Nanobody design against a bacterial DUF4286 protein

The target is a bacterial protein containing a DUF4286 domain, and the sequence used may be just one domain of it. The site combines a helical surface with an adjacent β-strand.

Target sequence: MIGGVVLYVVSCAFTDPAVAEAWVAWLRDGHLAEVCAAGARDAQVFRIDGDALRYDVHYRFGSRAAFERYLAEAAPRLRAEGLRRFPTALGLTYTRWVGEPVARVP

Starting nanobody: QVQLQESGGGLVQAGGSLRLSCAASGSIFSIDGAGWYRQAPGKQRELVAHSETGVPPDYADSVKGRFTISRDNAKNTVYLQMNSLKPEDTAVYYCNAFIRLGRWYWEDYWGQGTQVTVSS

Predicted starting complex, target first:
């Protein structure tokens, strides 16, 4: 395994572009840093090409152990915070998954 | 394939109680978070109650002390106990659940809604 890094992806699709813009701003202006303070090495937000209005947030954690601590200790609080600001009733649909690197070219 | 099915809605006199249920069918690992939302005619859908594993439940101010969200993980079911009902609680109530489908995969789901009508 390359470095033991874990990729955690939070994907969100939106029905309302104004909500999406506010959500991305909220991520940039604080939430990404909070996840990093809770164990992620870095975070990057991607607008996913295509007809759907969808963004992926890629968090890298330095180890499976660091990621599992994040899931157990911080993620529920941080998710609850996000849901208070952006209730899913505003047209947000989340999917999340985890991966690990199997190959890399610098 | 996962589906959420609400039940327990109906007509009740003011001051009465109802218990809503939201059962998740299909193959799931767990319900990691769940909430109840409601929508009255002409209004936007609003959060009523939300529960995350390991976090105290969150309630709308208008229902605090009267409504209680709970979960039965063995039955993959989310409940909303509604006491001291008022006419302003009349709405379609929707279940929303954050479901772990595999060891490392999660999705959000909505139920179809159940009508609650509180007569004066």
């Amino acid at each position: 395994m390359i470095g033991g890094v874990v990729l955690y992806v939070v994907s969100c699709a939106f029905t309302d572009p104004a909500v999406a813009e506010a959500w991305v701003a909220w991520l940039r202006d604080g939430h990404l840093a909070e996840v990093c303070a809770a164990g992620a090495r870095d975070a990057q937000v991607f607008r996913i090409d295509g007809d759907a209005l969808r963004y992926d947030v890629h968090y890298r954690f330095g180890s499976r152990a660091a990621f599992e601590r994040y899931l157990a200790e911080a993620a529920p609080r941080l998710r609850a915070e996000g849901l208070r600001r952006f209730p899913t009733a505003l047209g947000l649909t989340y999917t999340r998954w985890v991966g690990e690197p199997v190959a890399r070219v610098p | 394939q996962v589906q959420l099915q609400e039940s327990g809605g109906g007509l009740v006199q003011a001051g009465g109680s109802l218990r809503l249920s939201c059962a998740a069918s299909g193959s799931i690992f767990s319900i990691d978070g769940a909430g109840w939302y409601r929508q009255a005619p002409g209004k936007q859908r609003e959060l009523v109650a939300h529960s995350e594993t390991g976090v105290p439940p969150d309630y709308a101010d208008s229902v605090k002390g009267r409504f209680t969200i709970s979960r039965d993980n063995a039955k993959n079911t989310v409940y909303l106990q509604m006491n001291s009902l008022k006419p302003e609680d009349t709405a379609v109530y929707y279940c929303n659940a954050f479901i772990r489908l595999g060891r490392w995969y999660w999705e959000d789901y909505w139920g179809q809604g159940t009508q609650v009508t509180v007569s004066s």

Residues are numbered sequentially along each chain, not by an antibody scheme. All structures are computed, and every change in binding is a prediction rather than a measurement.

At the start, the binder's CDR3 pairs its backbone with the target's strand at Tyr94, Arg96 and Val98. CDR2 meets the target's helix from Pro76 to Arg84, while framework residues cover the target's Pro87, Thr88 and Ala89. Each round makes substitutions in the incumbent, the best binder so far, and is judged against it.

Round 1. Thr53 to Ile and Trp104 to Tyr together have a positive predicted effect, and both are carried forward. Position 53, in CDR2, only grazes the target's Pro76 with either side chain. In CDR3, Tyr104 keeps the tryptophan's packing against the target's Phe67, Glu68 and Val98, trades Leu71 for Arg64, and hydrogen-bonds to Glu68, though the backbone bond to Val98 is not seen here. The contacts point to the tyrosine, but neither substitution is tested alone.

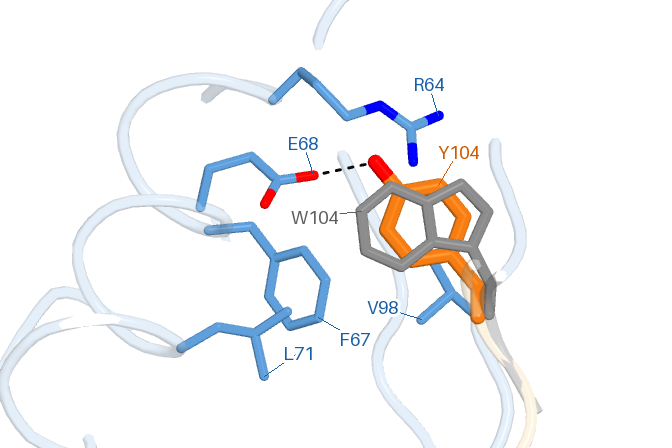
Trp104 to Tyr, with the old side chain in gray, the new one in orange and the target's Arg64, Phe67, Glu68, Leu71 and Val98 in blue. These views use one predicted model apiece and draw its polar contacts as dashes; the discussion ignores those that don't recur across predictions.

Round 2. For Tyr104 to Phe, the predicted effect is strongly negative. Without the hydroxyl, the hydrogen bond to the target's Glu68 disappears, as does packing on Phe67 and Glu68. Contact with the target's Arg64 and Val98, including a backbone bond to the latter, does not compensate. The hydroxyl probably anchors the ring against the helix.

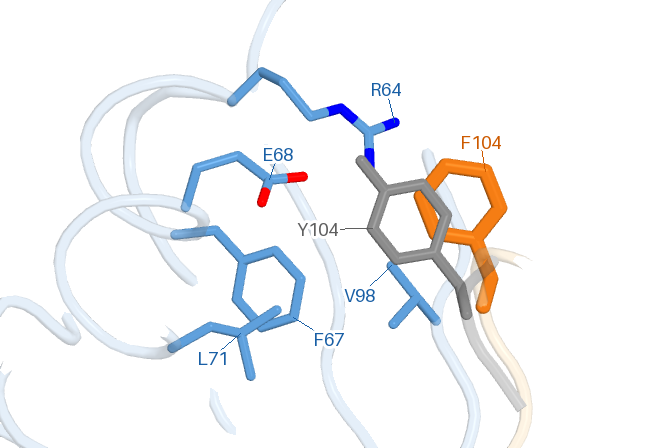
Tyr104 to Phe beside the target's Arg64, Phe67, Glu68, Leu71 and Val98.

Round 3. Phe98 to Tyr with Tyr105 to Glu, both in CDR3, gives a strongly negative predicted effect. In the incumbent, Phe98 lies against the target's Arg79 and Arg96, and Tyr105 against its Thr95 and Trp97. The variant cannot be placed reliably on the target, so there are no new contacts to read, and neither substitution can be singled out.

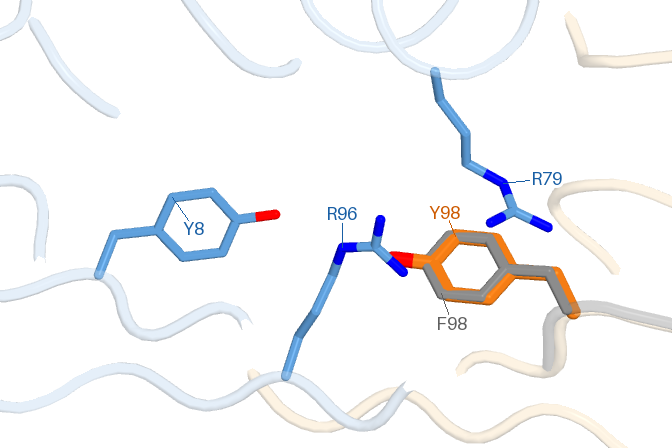
Phe98 to Tyr with the target's Tyr8, Arg79 and Arg96.

Round 4. Ile53 to Val is neutral in its predicted effect, so Ile53 stays. Both side chains merely brush the target's Pro76, and removing a methyl group this far out presumably costs little.

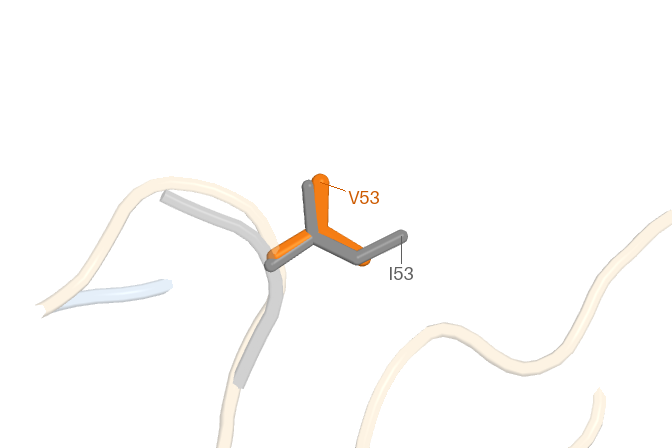
Ile53 to Val, with no target residue near enough to draw.

Round 5. With Glu52 to Arg, the predicted effect is sharply negative. This CDR2 glutamate rests on the target's Pro76, Arg79 and Ala80 and forms a salt bridge with Arg79. The variant yields no dependable model of the complex. A likely reason is that reversing the charge turns attraction to that arginine into repulsion.

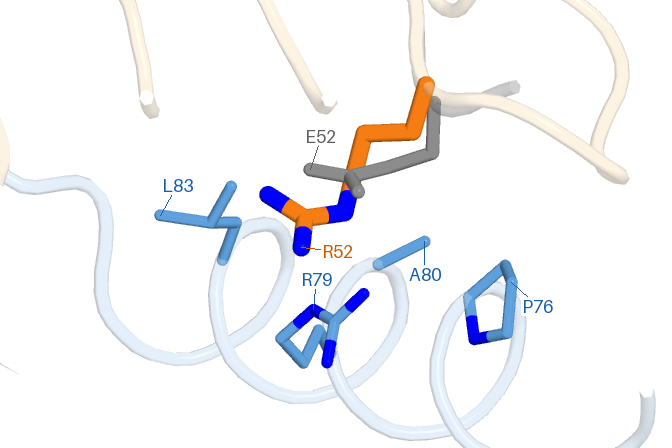
Glu52 to Arg near the target's Pro76, Arg79, Ala80 and Leu83.

Round 6. Val55 to Ile and Asp58 to Glu leave predicted binding about level, and neither is kept. Within CDR2, Ile55 still touches the target's Pro76 but loses Arg77. Glu58 preserves the salt bridge to the target's Arg84 without the aspartate's packing. These conservative substitutions appear tolerated as a pair.

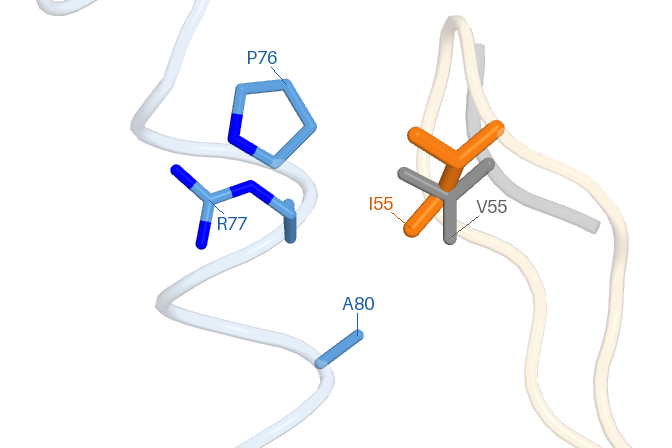
Val55 to Ile beside the target's Pro76, Arg77 and Ala80.

Round 7. Glu52 to Tyr combined with Asp58 to Ala produces a large negative predicted effect. Tyr52 lies against the target's Pro76, Arg79 and Leu83 but cannot form a salt bridge, and Ala58 makes no lasting contact. The binder's His50 also leaves the target's Leu83, and its Tyr104 leaves Arg64. Losing both CDR2 salt bridges, to the target's Arg79 and Arg84, is a plausible cause, though their shares are unresolved.

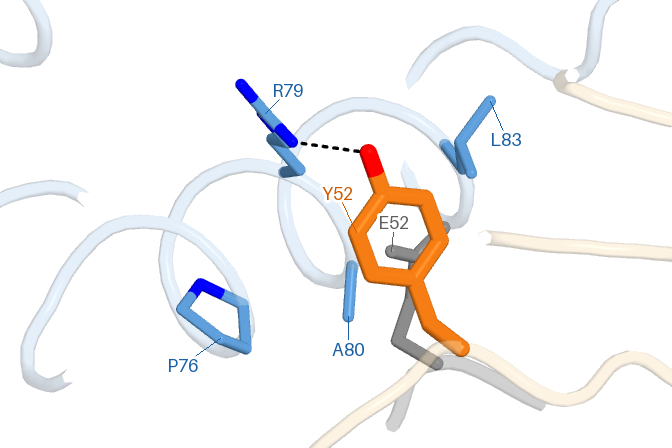
Glu52 to Tyr with the target's Pro76, Arg79, Ala80 and Leu83.

Round 8. Asp108 to Met has a positive predicted effect and joins the incumbent. The CDR3 aspartate forms a salt bridge with the target's Arg79, packs on Tyr94 and hydrogen-bonds to its backbone. Methionine gives these up, keeps the backbone-to-backbone bond with Tyr94, and lies across the target's Thr88 and Thr93. Meanwhile the binder's Trp106 gains the target's Val98, and its Tyr105 loses Trp97. Covering the threonines with a flexible nonpolar chain seems worth more than this salt bridge, perhaps because a carboxylate is costly to bury.

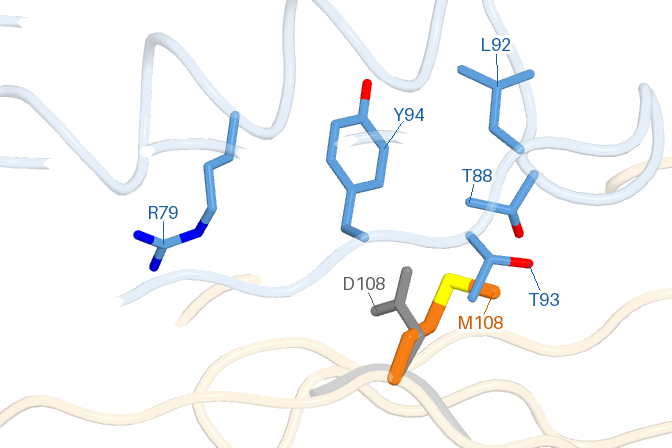
Asp108 to Met among the target's Arg79, Thr88, Leu92, Thr93 and Tyr94.

Round 9. The predicted effect of Glu52 to Lys is strongly negative. As with arginine, no trustworthy bound arrangement emerges. Two different basic side chains now behave alike, which suggests that the trouble is a positive charge replacing the acid that faces the target's Arg79.

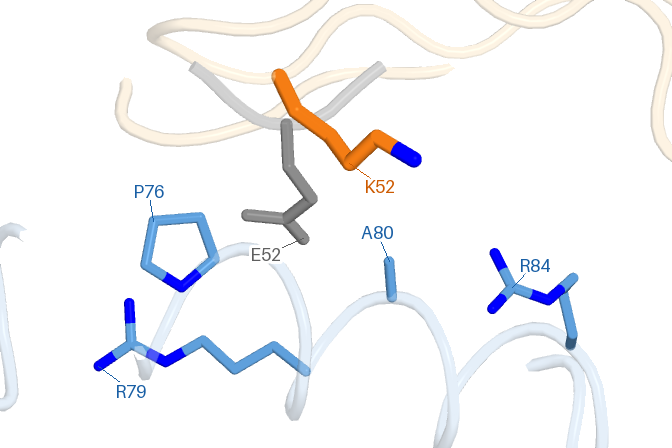
Glu52 to Lys near the target's Pro76, Arg79, Ala80 and Arg84.

Round 10. Tyr104 to Leu plus Tyr105 to Asp comes out heavily negative in predicted effect. Leu104 holds on to the target's Val98 but loses Arg64, Phe67 and Glu68. Asp105 gives up the target's Thr95 and only skims Arg96 and Trp97. The binder's Arg103 also comes close to the like-charged target Arg64, and its Tyr37 loses Pro87. Removing both rings probably loosens this end of CDR3, with blame undivided between them.

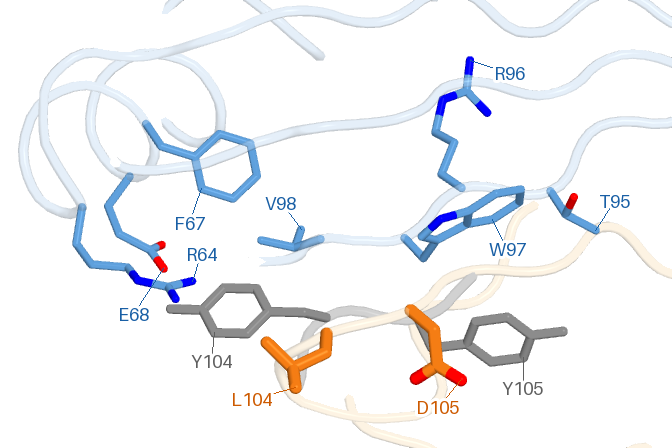
Tyr104 to Leu and Tyr105 to Asp with the target's Arg64, Phe67, Glu68 and Thr95 through Val98.

Round 11. Glu52 to Tyr, this time alone, has a negative predicted effect. The ring contacts the target's Pro76, Arg79 and Leu83, and a hydrogen bond to Arg79 replaces the salt bridge. The binder's Tyr105 regains the target's Trp97 while its Trp106 loses Val98. A neutral partner seems to serve Arg79 less well than an acid. The setback is milder than in round 7, but the incumbent has changed, so the difference cannot simply be assigned to Ala58.

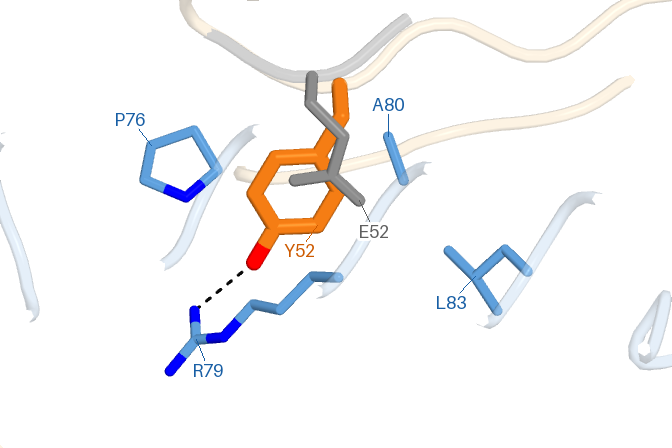
Glu52 to Tyr beside the target's Pro76, Arg79, Ala80 and Leu83.

Round 12. When Asn96 to Arg accompanies Phe98 to Tyr in CDR3, the predicted effect is strongly negative. The binder's new arginine keeps a hydrogen bond to the target's Thr88, packs against it and bonds to the Leu92 backbone. Tyr98 adds a hydrogen bond to the target's Arg96. Elsewhere, however, the binder's Tyr37, Trp106 and Met108 lose the target's Pro87, Val98 and Thr93, respectively. The added bulk may disturb the surrounding fit, outweighing the new bonds.

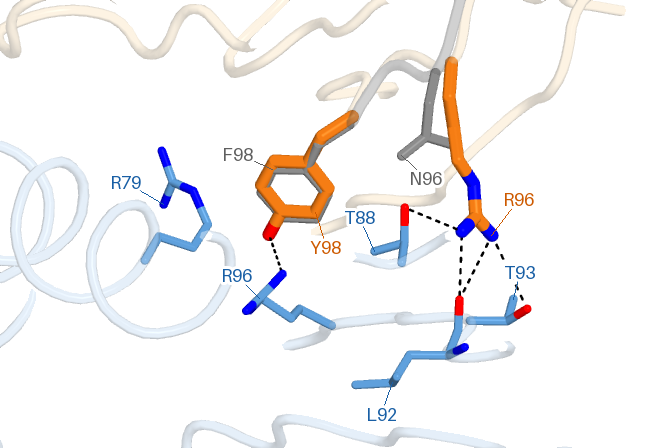
Phe98 to Tyr and Asn96 to Arg with the target's Arg79, Thr88, Leu92, Thr93 and Arg96.

Round 13. Tyr104 to Trp paired with Met108 to Asn is markedly negative in predicted effect. Tryptophan touches the same target residues as tyrosine but lacks the hydrogen bond to Glu68. Asn108 keeps the backbone bond to the target's Tyr94 while uncovering Thr88 and Thr93, and the binder's Asn96 loses its bond to Thr88. Either substitution could contribute, since each removes interactions acquired in an earlier gain.

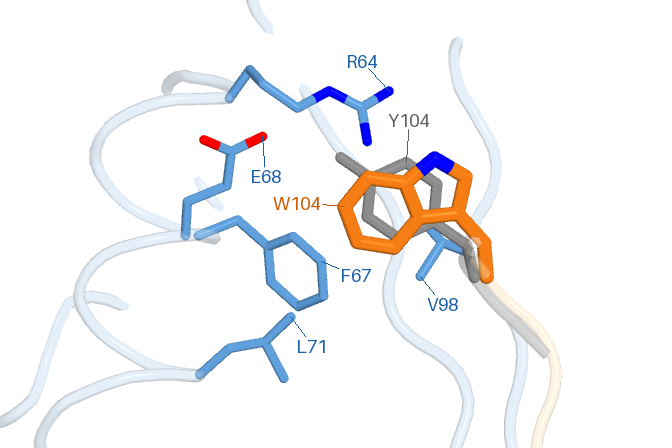
Tyr104 to Trp with the target's Arg64, Phe67, Glu68, Leu71 and Val98.

Round 14. For Tyr105 to Val, the predicted effect is negative. Valine no longer packs on the target's Thr95 and hardly reaches Arg96. Further away, the binder's Tyr37 and Glu52 lose the target's Pro87 and Pro76, respectively. A short hydrophobic side chain apparently cannot replace the ring's coverage of the strand.

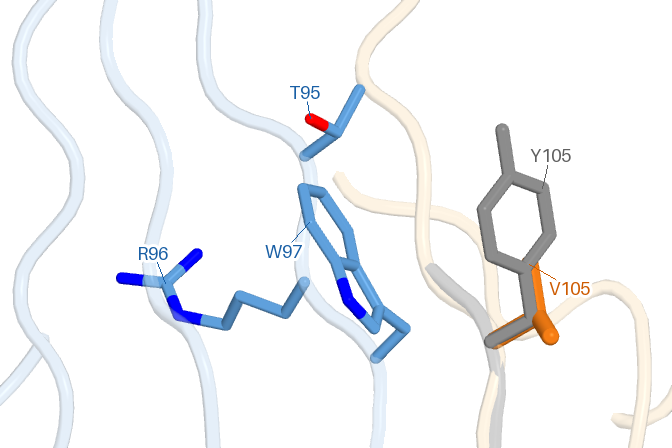
Tyr105 to Val beside the target's Thr95, Arg96 and Trp97.

Round 15. Glu52 to Gln with Tyr105 to Ser brings a large negative predicted effect. Glutamine has nearly the shape of glutamate but no charge, and it retains only the target's Ala80, losing Pro76 and Arg79. Ser105 leaves the target's Thr95 and just grazes Arg96. A new hydrogen bond from the binder's Tyr104 to the target's Arg64 is not enough to offset these losses, whose separate costs are unknown.

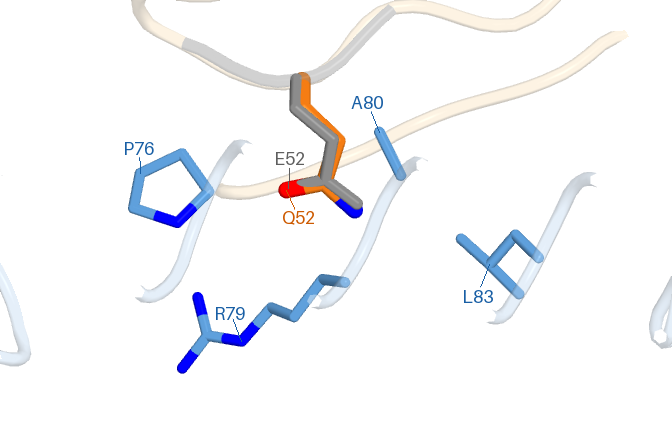
Glu52 to Gln near the target's Pro76, Arg79, Ala80 and Leu83.

Round 16. Phe98 to Leu gives a positive predicted effect and is carried forward. Leucine packs against the target's Arg79 and Arg96 just as phenylalanine does, so the contacts do not explain the gain. A smaller aliphatic group may sit more easily between the arginines, which would also fit the poor showing of both variants containing the larger Tyr98.

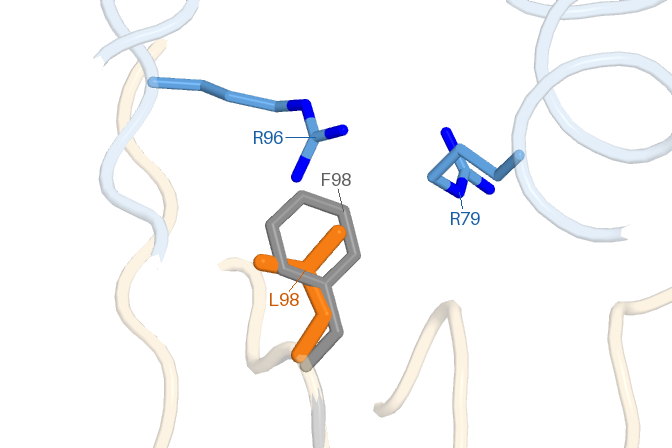
Phe98 to Leu with the target's Arg79 and Arg96.

Round 17. Ile53 to Arg is essentially neutral in predicted effect, and the incumbent stands. Arginine, like isoleucine, scarcely meets the target's Pro76. A charge that is very costly at neighboring position 52 is tolerated here, presumably because it lies outside the interface.

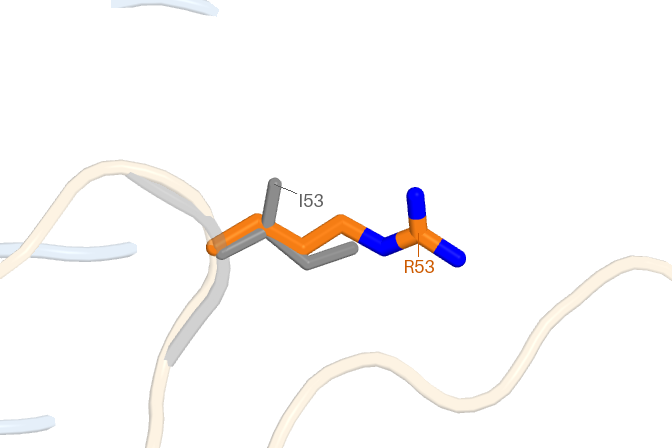
Ile53 to Arg, with no target residue within drawing range.

Round 18. With Asp58 to Asn, the predicted effect is negligible, so Asp58 remains. Asparagine packs against the target's Arg84 without a salt bridge. This charge pair therefore appears dispensable, unlike the one at binder position 52.

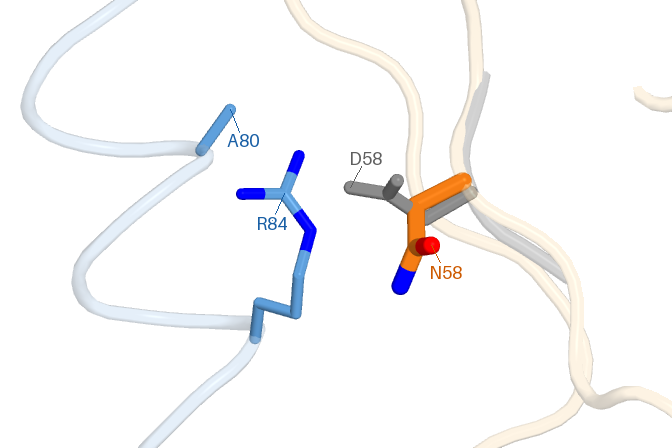
Asp58 to Asn beside the target's Ala80 and Arg84.

The best design overall is the incumbent from round 16, carrying Thr53 to Ile, Phe98 to Leu, Trp104 to Tyr and Asp108 to Met. Its interface is modelled with confidence, and its predicted binding is far better than that of the starting nanobody.

Final nanobody: QVQLQESGGGLVQAGGSLRLSCAASGSIFSIDGAGWYRQAPGKQRELVAHSEIGVPPDYADSVKGRFTISRDNAKNTVYLQMNSLKPEDTAVYYCNALIRLGRYYWEMYWGQGTQVTVSS

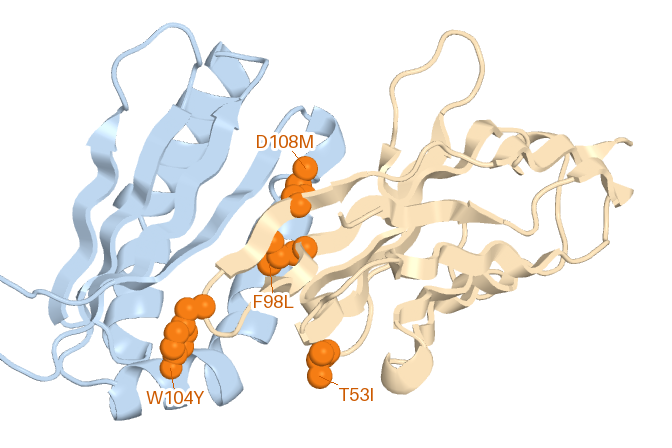
The whole final complex, with the target in pale blue, the binder in pale orange and side chains that differ from the start as orange spheres.

The predictions favor a binder whose CDR3 pairs with the target's strand through the backbones of residues 104, 106 and 108. They favor tyrosine at 104, with its hydroxyl on the target's Glu68, and a ring at 105 over Thr95. Position 108 does best with methionine across the target's Thr88 and Thr93, and position 98 with leucine against Arg79 and Arg96. In CDR2, Glu52 facing the target's Arg79 outperforms every replacement tried. The binder's Trp106, His50 and framework residues Tyr37, Arg45, Leu47 and Trp110 also make contact, but are never varied.

Position 53 is permissive, 58 needs no charge, and 55 accepts isoleucine alongside Glu58. The predictions argue against removing the acid at 52, especially for a base, dropping the hydroxyl at 104, or shrinking 105. Tyrosine at 98 and arginine at 96 also warrant caution, although they appear only in paired substitutions.